# Reshaping a minibinder for a PhnB-like protein

The surface this binder covers, on a PhnB-like domain-containing protein from Rhodobacterales, is a stretch of strands flanked by loops and short helical segments. It is rich in methionine, with acidic side chains at its edges. The 90-residue binder meets it with its first helix and first strand.

Target sequence: MHPIPYVFFKDQCRPAFERYGQTFGAPPEFMNFADMPDETRAQMPNMPTDAVMHGAVRIGEGWLYGSDDPSGETPAMNGVNIHVELDDEAETRRVWDALSEGADIRMPLEPTFWAPLFGTMTDRFGVRWMIAQKPDQPA

Starting binder: SDDEDKERIRRYAFAFLIWMQRFAGAPARKTKEDRIRRFAYLLTLSNGDVVVIYLEITIKFNPDGTFDQYFRLTVVNKTTGEELLEESSN

Folding the sequences together gives this model.
């Protein structure tokens, strides 16, 4: 089994997961507030019409889940990162570039003693990433 | 596939329950009245069948001004009439 991170966004789950789907190669799936019957939506008149009740996006052999929390009570993501390892340099740089647009870079993507490439950032949606190229196996 | 549809139904029912309890279950009004709120979400399966997730949230106020919250969740295949899942709190 694999753990599945579940991320709350104030209002960015849809654009975040759309970016992640483009990055990791499979479109996200959304459970939308807007798809509820009118009578049900009328009970929550202050809810944004584009709110995501549940999102799912595939990352490699695993998943990332999330939803919007328009209450604003969910604190910023802290003390947690989503760590992804890629097979080669080209894929590692491609994924980094896709996620790092508009990001707060904490460590730029560079060679380290433990990984051919490694970097960390908080992306423009508030998600914290650790991106690495898998080390080569010794012969 | 049928297994993928079953997993999707469970995931959506769970998400609906959690999201609605977090954002719709707590009383937003100043009145201290017992309430029953009913919600529904529609999901189309891979074979075209329409499934409805029904959620009923009940709020009962205690004499000390606190409240208890209960739920009943029912999933029905509206195309076939089959009840697929039922869950409730106490």
């Amino acid at each position: 089994m694999h753990p599945i991170p579940y991320v709350f966004f104030k209002d960015q789950c849809r654009p975040a997961f759309e970016r992640y789907g483009q990055t990791f190669g499979a479109p996200p799936e959304f459970m939308n507030f807007a798809d509820m019957p009118d009578e049900t939506r009328a009970q929550m008149p202050n809810m944004p019409t584009d709110a995501v009740m549940h999102g799912a996006v595939r990352i490699g052999e695993g998943w990332l889940y999330g939803s919007d929390d328009p209450s604003g009570e969910t604190p910023a993501m802290n003390g947690v990162n989503i760590h992804v390892e890629l097979d080669d340099e080209a894929e590692t740089r491609r994924v980094w570039d896709a996620l790092s647009e508009g990001a707060d870079i904490r460590m730029p993507l560079e060679p380290t003693f433990w990984a051919p490439l490694f970097g960390t950032m908080t992306d423009r949606f508030g998600v914290r990433w650790m991106i690495a190229q898998k080390p080569d196996q010794p012969a | 596939s049928d297994d993928e549809d079953k997993e999707r139904i469970r995931r959506y029912a769970f998400a609906f329950l959690i999201w609605m309890q977090r954002f719709a279950g707590a009383p937003a009004r100043k009145t201290k009245e017992d309430r029953i709120r009913r919600f529904a979400y529609l999901l189309t399966l891979s074979n075209g069948d329409v499934v409805v997730i029904y959620l009923e949230i009940t709020i009962k106020f205690n004499p000390d001004g606190t409240f208890d919250q209960y739920f009943r969740l029912t999933v029905v295949n509206k195309t076939t009439g089959e009840e697929l899942l039922e869950e409730s709190s106490n």

All structures and outcomes here are computed, so any change in binding is a prediction rather than a measurement.

At the start, the binder's F16, W19, M20, F39 and Y41 lie against target methionines, while its R11 and R22 pair with target E29 and D69. Each variant is compared with the parent sequence, the best design up to that point.

## 1. Positions 23, 40 and 41

With F23->Y, A40->D and Y41->A, the modelled interface holds level, and the parent sequence stays. Y23 gains a hydrogen bond to target D69, and D40 one to target T40. A41 keeps only target M36, giving up the tyrosine's contacts with M31, N32, D35 and M53. Gains and losses may be cancelling.

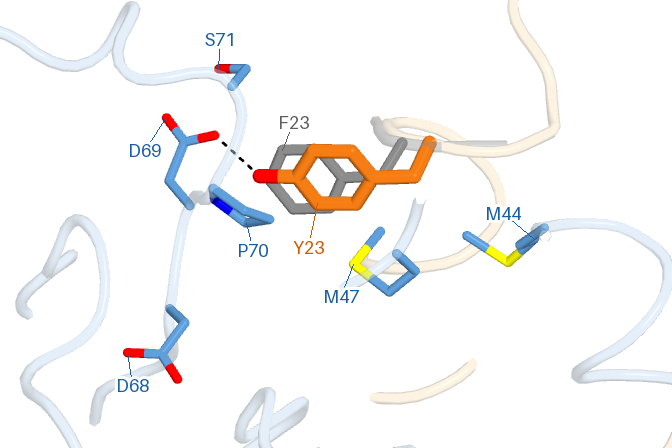
F23->Y near target M47, D69 and P70, with the old side chain gray, the new one orange and target residues blue. Throughout, dashed lines are the polar contacts of just the one model drawn; the discussion ignores those that don't recur across predictions.

## 2. Positions 16 and 23

F16->W and F23->R make the modelled interface deteriorate sharply, and both are dropped. In the parent, F16 sits among target M31, M36 and M53, and F23 rests against target D69 and P70. The variant cannot be placed reliably, so crowding by tryptophan or a misplaced charge are only guesses.

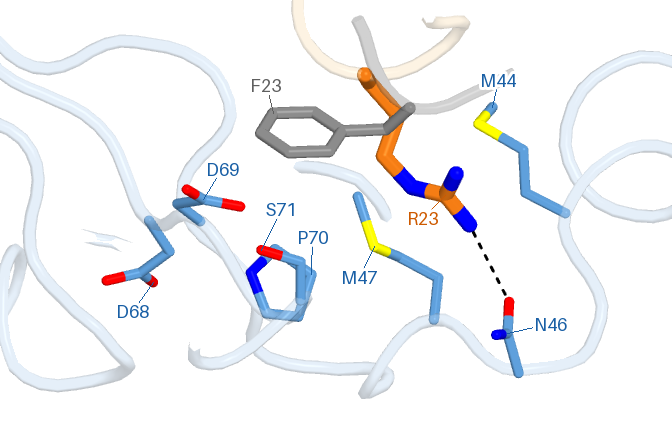
F23->R beside target M44, M47, D69 and P70.

## 3. Position 12

Y12->M leaves the modelled interface much as it was and is not kept. Methionine preserves the tyrosine's contact with target M31 and also reaches E29, suggesting that this helix position can do without a ring.

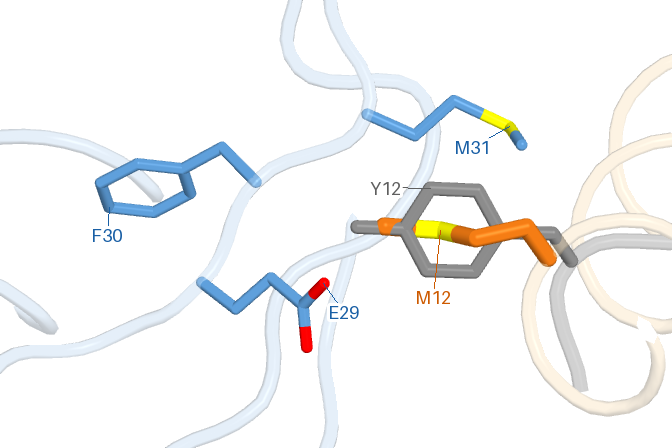
Y12->M with target E29, F30 and M31.

## 4. Positions 16 and 19

After F16->M and W19->F, the modelled interface is about the same, so the parent stands. M16 retains only target M53. F19 still meets target M47 and M53 but loses F33 and the tryptophan's hydrogen bond to the D68 backbone. Flexible methionines may adapt to these smaller hydrophobic partners.

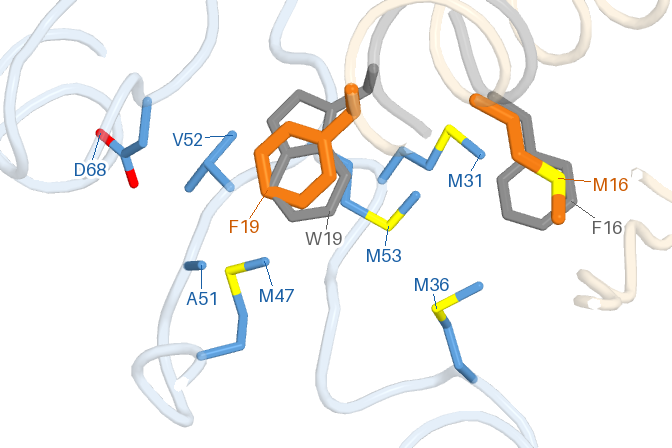
W19->F and F16->M among target M31, M36, M47 and M53.

## 5. Position 42

L42->P improves the modelled interface, and this variant becomes the parent sequence. Leucine in the first strand touched target P37, whereas proline touches D35, and the binder's F23 now reaches target M47. Proline restricts the backbone and may steady the strand against the target, though the contacts alone do not establish this.

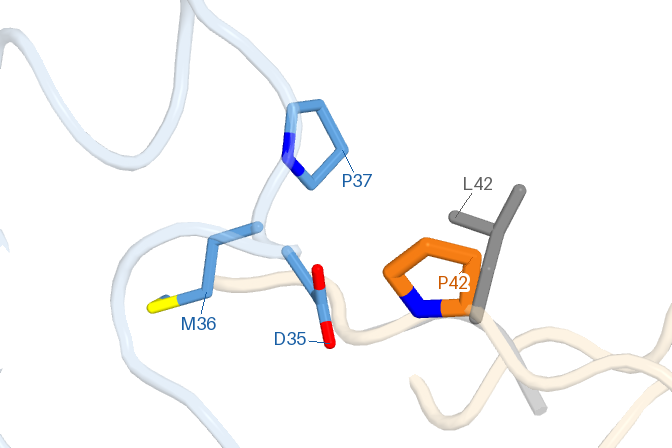
L42->P next to target D35, M36 and P37.

## 6. Positions 22 and 23

The modelled interface deteriorates with R22->Y and F23->S, and neither goes forward. Y22 trades the salt bridge to target D69 for contact with target F8. S23 makes no lasting contact where phenylalanine covered target M44, M47 and P70. Either loss could be responsible.

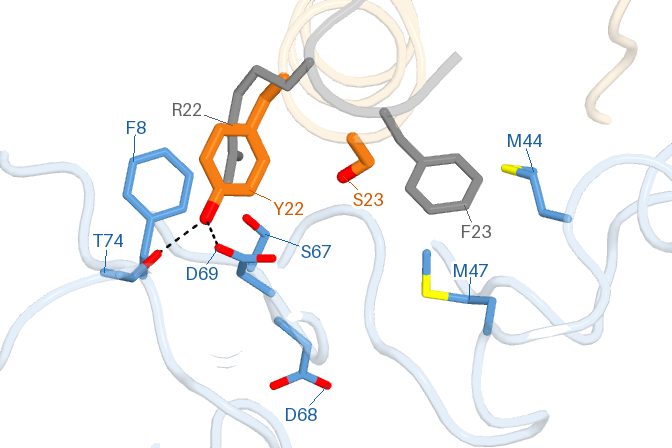
R22->Y and F23->S near target F8, M44, M47 and D69.

## 7. Position 16

F16->Y is rejected because the modelled interface deteriorates. Both rings touch target M31, M36 and M53, so the contacts do not explain the difference. A plausible inference is that the added hydroxyl is costly to bury among methionines, which are poor hydrogen-bond partners.

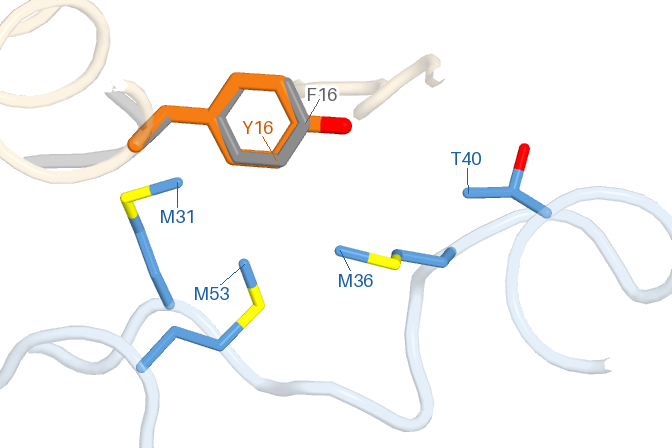
F16->Y surrounded by target M31, M36 and M53.

## 8. Position 37

R37->F makes no appreciable difference to the modelled interface, and arginine remains. Its hydrogen bond to the backbone of target Q43 gives way to a glancing contact, so that bond appears dispensable.

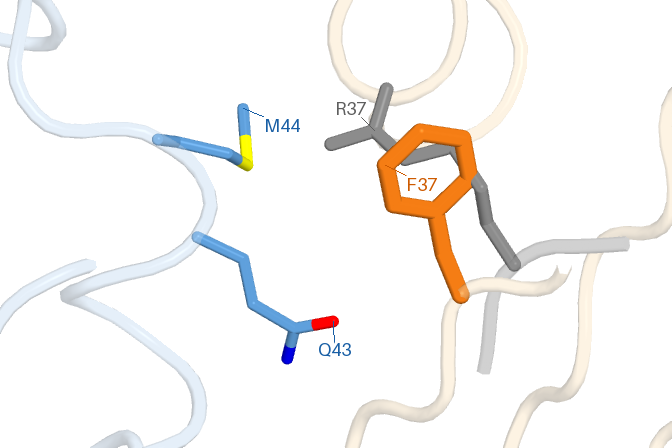
R37->F near target Q43 and M44.

## 9. Position 41

With Y41->H, the modelled interface is essentially unchanged, and the parent keeps tyrosine. Histidine still lies against target M31, M36 and M53 and bonds to the N32 backbone, but lets go of D35. A smaller ring with a polar edge seems able to do much the same job.

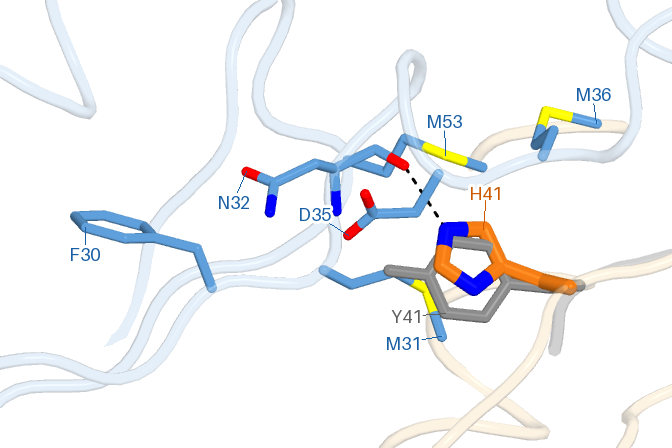
Y41->H with target M31, N32, D35, M36 and M53.

## 10. Positions 8, 15 and 41

R8->H, A15->V and Y41->V together cause the modelled interface to deteriorate severely, and all are discarded. In the parent, R8 forms a salt bridge with target E29, A15 lies against target H54, and Y41 spans target M31, N32, D35, M36 and M53. No dependable binding pose emerges. Valine might crowd H54, but the replacements cannot be judged separately.

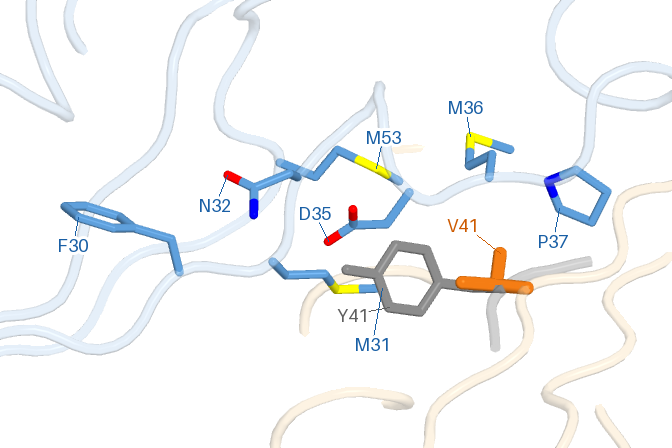
Y41->V, with the variant overlaid on the parent's pose, near target M31, N32, D35 and M36.

## 11. Positions 23, 38 and 41

Under F23->Q, R38->H and Y41->E, the modelled interface deteriorates, leaving the parent in place. Q23 bonds to target D69 and keeps M47 but loses M44 and P70. H38 preserves the backbone hydrogen bond to target Q43. E41 touches only target M36. Since a variant with alanine at 41 was tolerated, lost ring contacts there are an incomplete explanation; a negative charge near target D35, or the polar residue at 23, may matter.

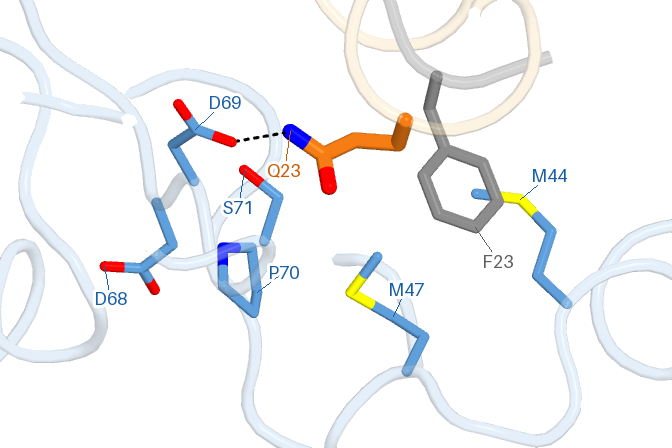
F23->Q beside target M44, M47, D69 and P70.

## 12. Positions 16, 22 and 38

The modelled interface neither improves nor deteriorates appreciably with F16->L, R22->H and R38->L, which are set aside. L16 only grazes the three methionines that phenylalanine touched. H22 exchanges the salt bridge with target D69 for contacts with P70 and S71, and L38 keeps the backbone bond to target Q43. That salt bridge therefore looks replaceable, at least in this combination.

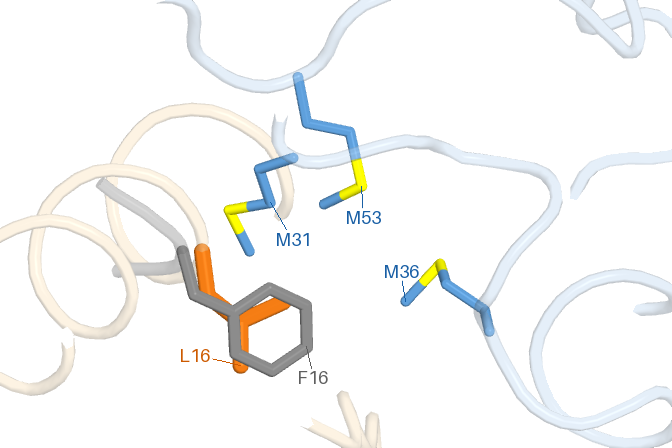
F16->L facing target M31, M36 and M53.

## 13. Positions 11, 12 and 39

R11->I, Y12->R and F39->L make the modelled interface deteriorate greatly, and none is retained. I11 touches only target H54, whereas arginine hydrogen-bonded to it, paired with E29 and lay against Y65. R12 keeps target M31 but loses E29 and a bond to the F30 backbone. L39 keeps target T40 and Q43 but not M44. Losing the polar network around E29 is a plausible cause, though it is not tested alone.

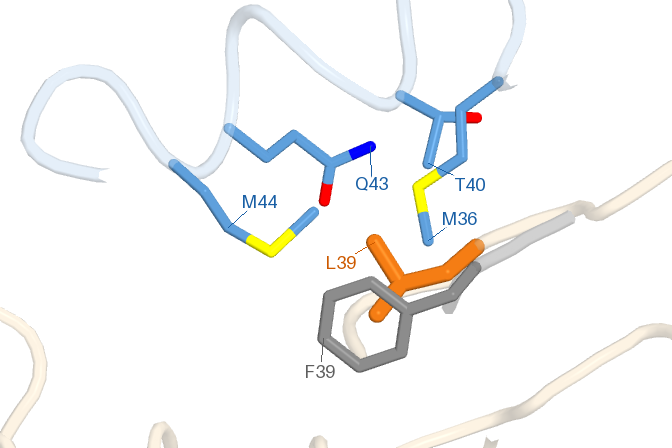
F39->L near target M36, T40, Q43 and M44.

## 14. Positions 15 and 37

With A15->G and R37->Y, the modelled interface improves, giving a new parent sequence. G15 only brushes target M53 and H54, where alanine rested against H54. Y37 skims target Q43 without arginine's hydrogen bond. The gains appear elsewhere: the binder's R11, Y12 and F14 pick up target W63, F30 and Y6, respectively. Removing a methyl group may let the helix settle closer, although glycine usually costs helix stability and neither replacement is isolated.

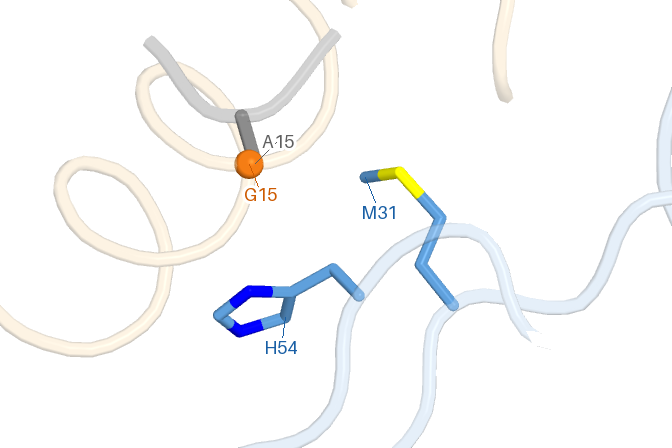
A15->G opposite target M31 and H54.

## 15. Positions 37 and 38

Y37->A and R38->A leave the modelled interface level and are not adopted. A37 grazes target Q43 as tyrosine did, and A38 keeps the backbone hydrogen bond to it. Neither large side chain seems necessary, which points indirectly to glycine in the previous variant.

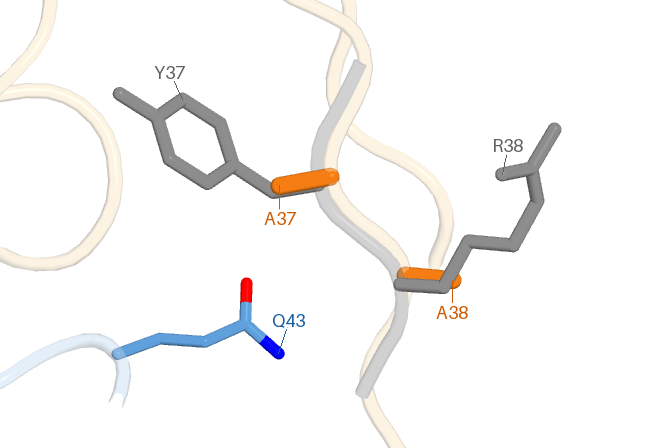
R38->A and Y37->A next to target Q43.

## 16. Position 26

A26->S has no clear effect on the modelled interface, so the parent is unchanged. Neither alanine nor serine maintains contact with the target. Nearby, the binder's W19 and F23 gain target P70, while F23 loses M47.

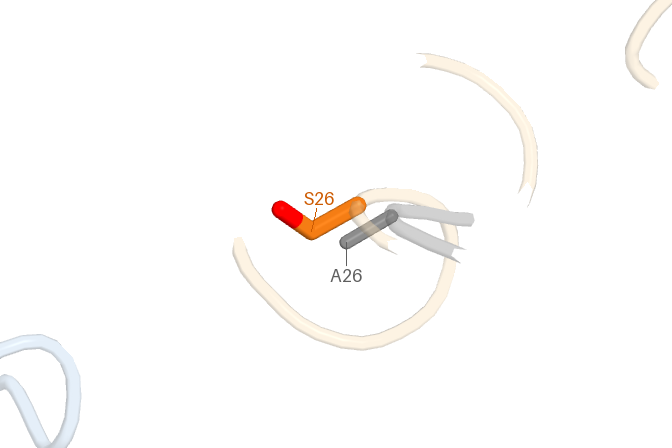
A26->S, with no target residue close enough to be drawn.

## 17. Position 38

The modelled interface stays comparable with R38->P, and the replacement is not kept. Proline, which has no backbone NH, loses the hydrogen bond to target Q43, and the neighboring F39 loses target Q43 and M44. Even these contacts seem to contribute little.

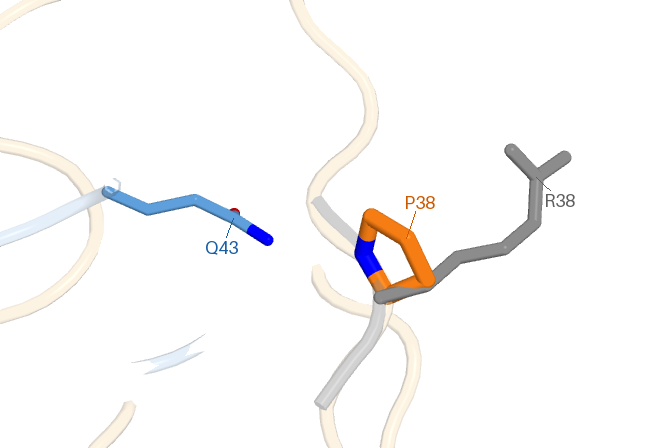
R38->P beside target Q43.

## 18. Positions 19, 26 and 27

W19->F, A26->S and P27->V improve the modelled interface, and all three enter the parent sequence. F19 gives up target F33 and the D68 backbone bond, keeps M44, M47 and M53, and gains S67 and P70. S26 now touches target S71, and the binder's I18 reaches target Y6. V27, like proline before it, has no persistent target contact. Removing proline may relax the helix, but the credit is uncertain: F19 and S26 each appeared earlier in variants that brought no gain.

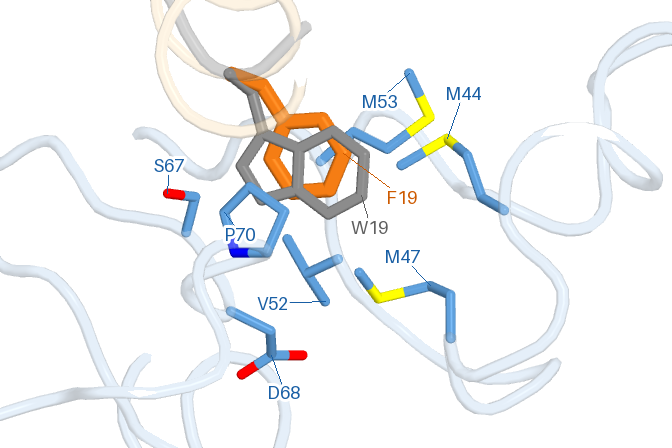
W19->F among target M44, M47, M53, S67 and P70.

## 19. Positions 18 and 53

With I18->K and I53->K, the modelled interface deteriorates steeply, and the parent is retained. I18 lay against target Y6, and I53, in the binder's second strand, grazed target M31. Neither lysine keeps a stable target contact. Charges at these hydrophobic positions may disturb the interface or the binder's own core.

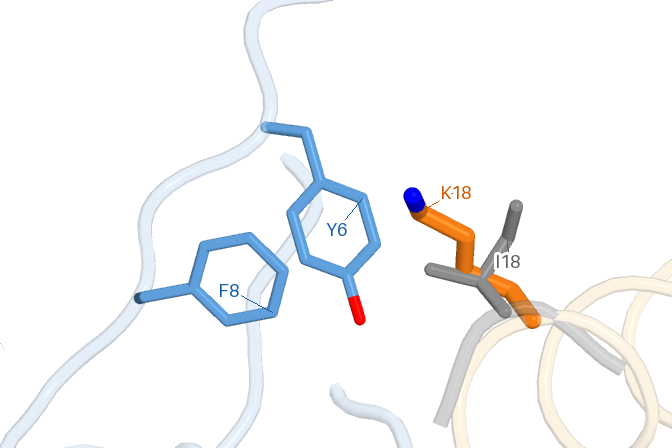
I18->K near target Y6 and F8.

## What the predictions favor

The best design is variant 18, which carries A15->G, W19->F, A26->S, P27->V, R37->Y and L42->P. Its modelled interface is much improved over the start and is predicted with confidence.

Final binder: SDDEDKERIRRYAFGFLIFMQRFAGSVARKTKEDRIYRFAYPLTLSNGDVVVIYLEITIKFNPDGTFDQYFRLTVVNKTTGEELLEESSN

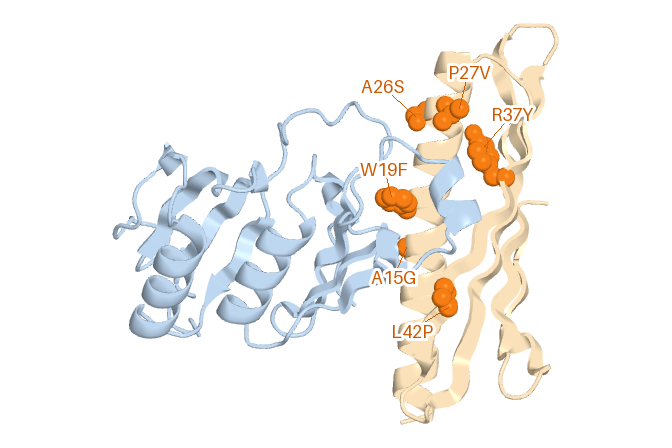
The final complex, with the target pale blue, the binder pale orange and side chains that differ from the start shown as orange spheres.

The predictions favor a hydrophobic helix face over the target's methionines, built from F16, F19, M20 and a ring at 23, with F14 and I18 against target Y6. At the edges, R11 pairs with target E29 and R22 with D69, though the latter appears more negotiable. Position 12 accepts tyrosine or methionine, and position 15 seems best kept very small.

On the binder's strand, F39 and Y41 add cover, histidine is an acceptable substitute at 41, and proline is favored at 42. Positions 37 and 38 tolerate widely different side chains.

The clearest thing to avoid is tyrosine at 16. Evidence from combined replacements also argues against tryptophan at 16, arginine, serine or glutamine at 23, valine at 15, valine or glutamate at 41, lysine at 18 or 53, and removing the arginines that face target E29.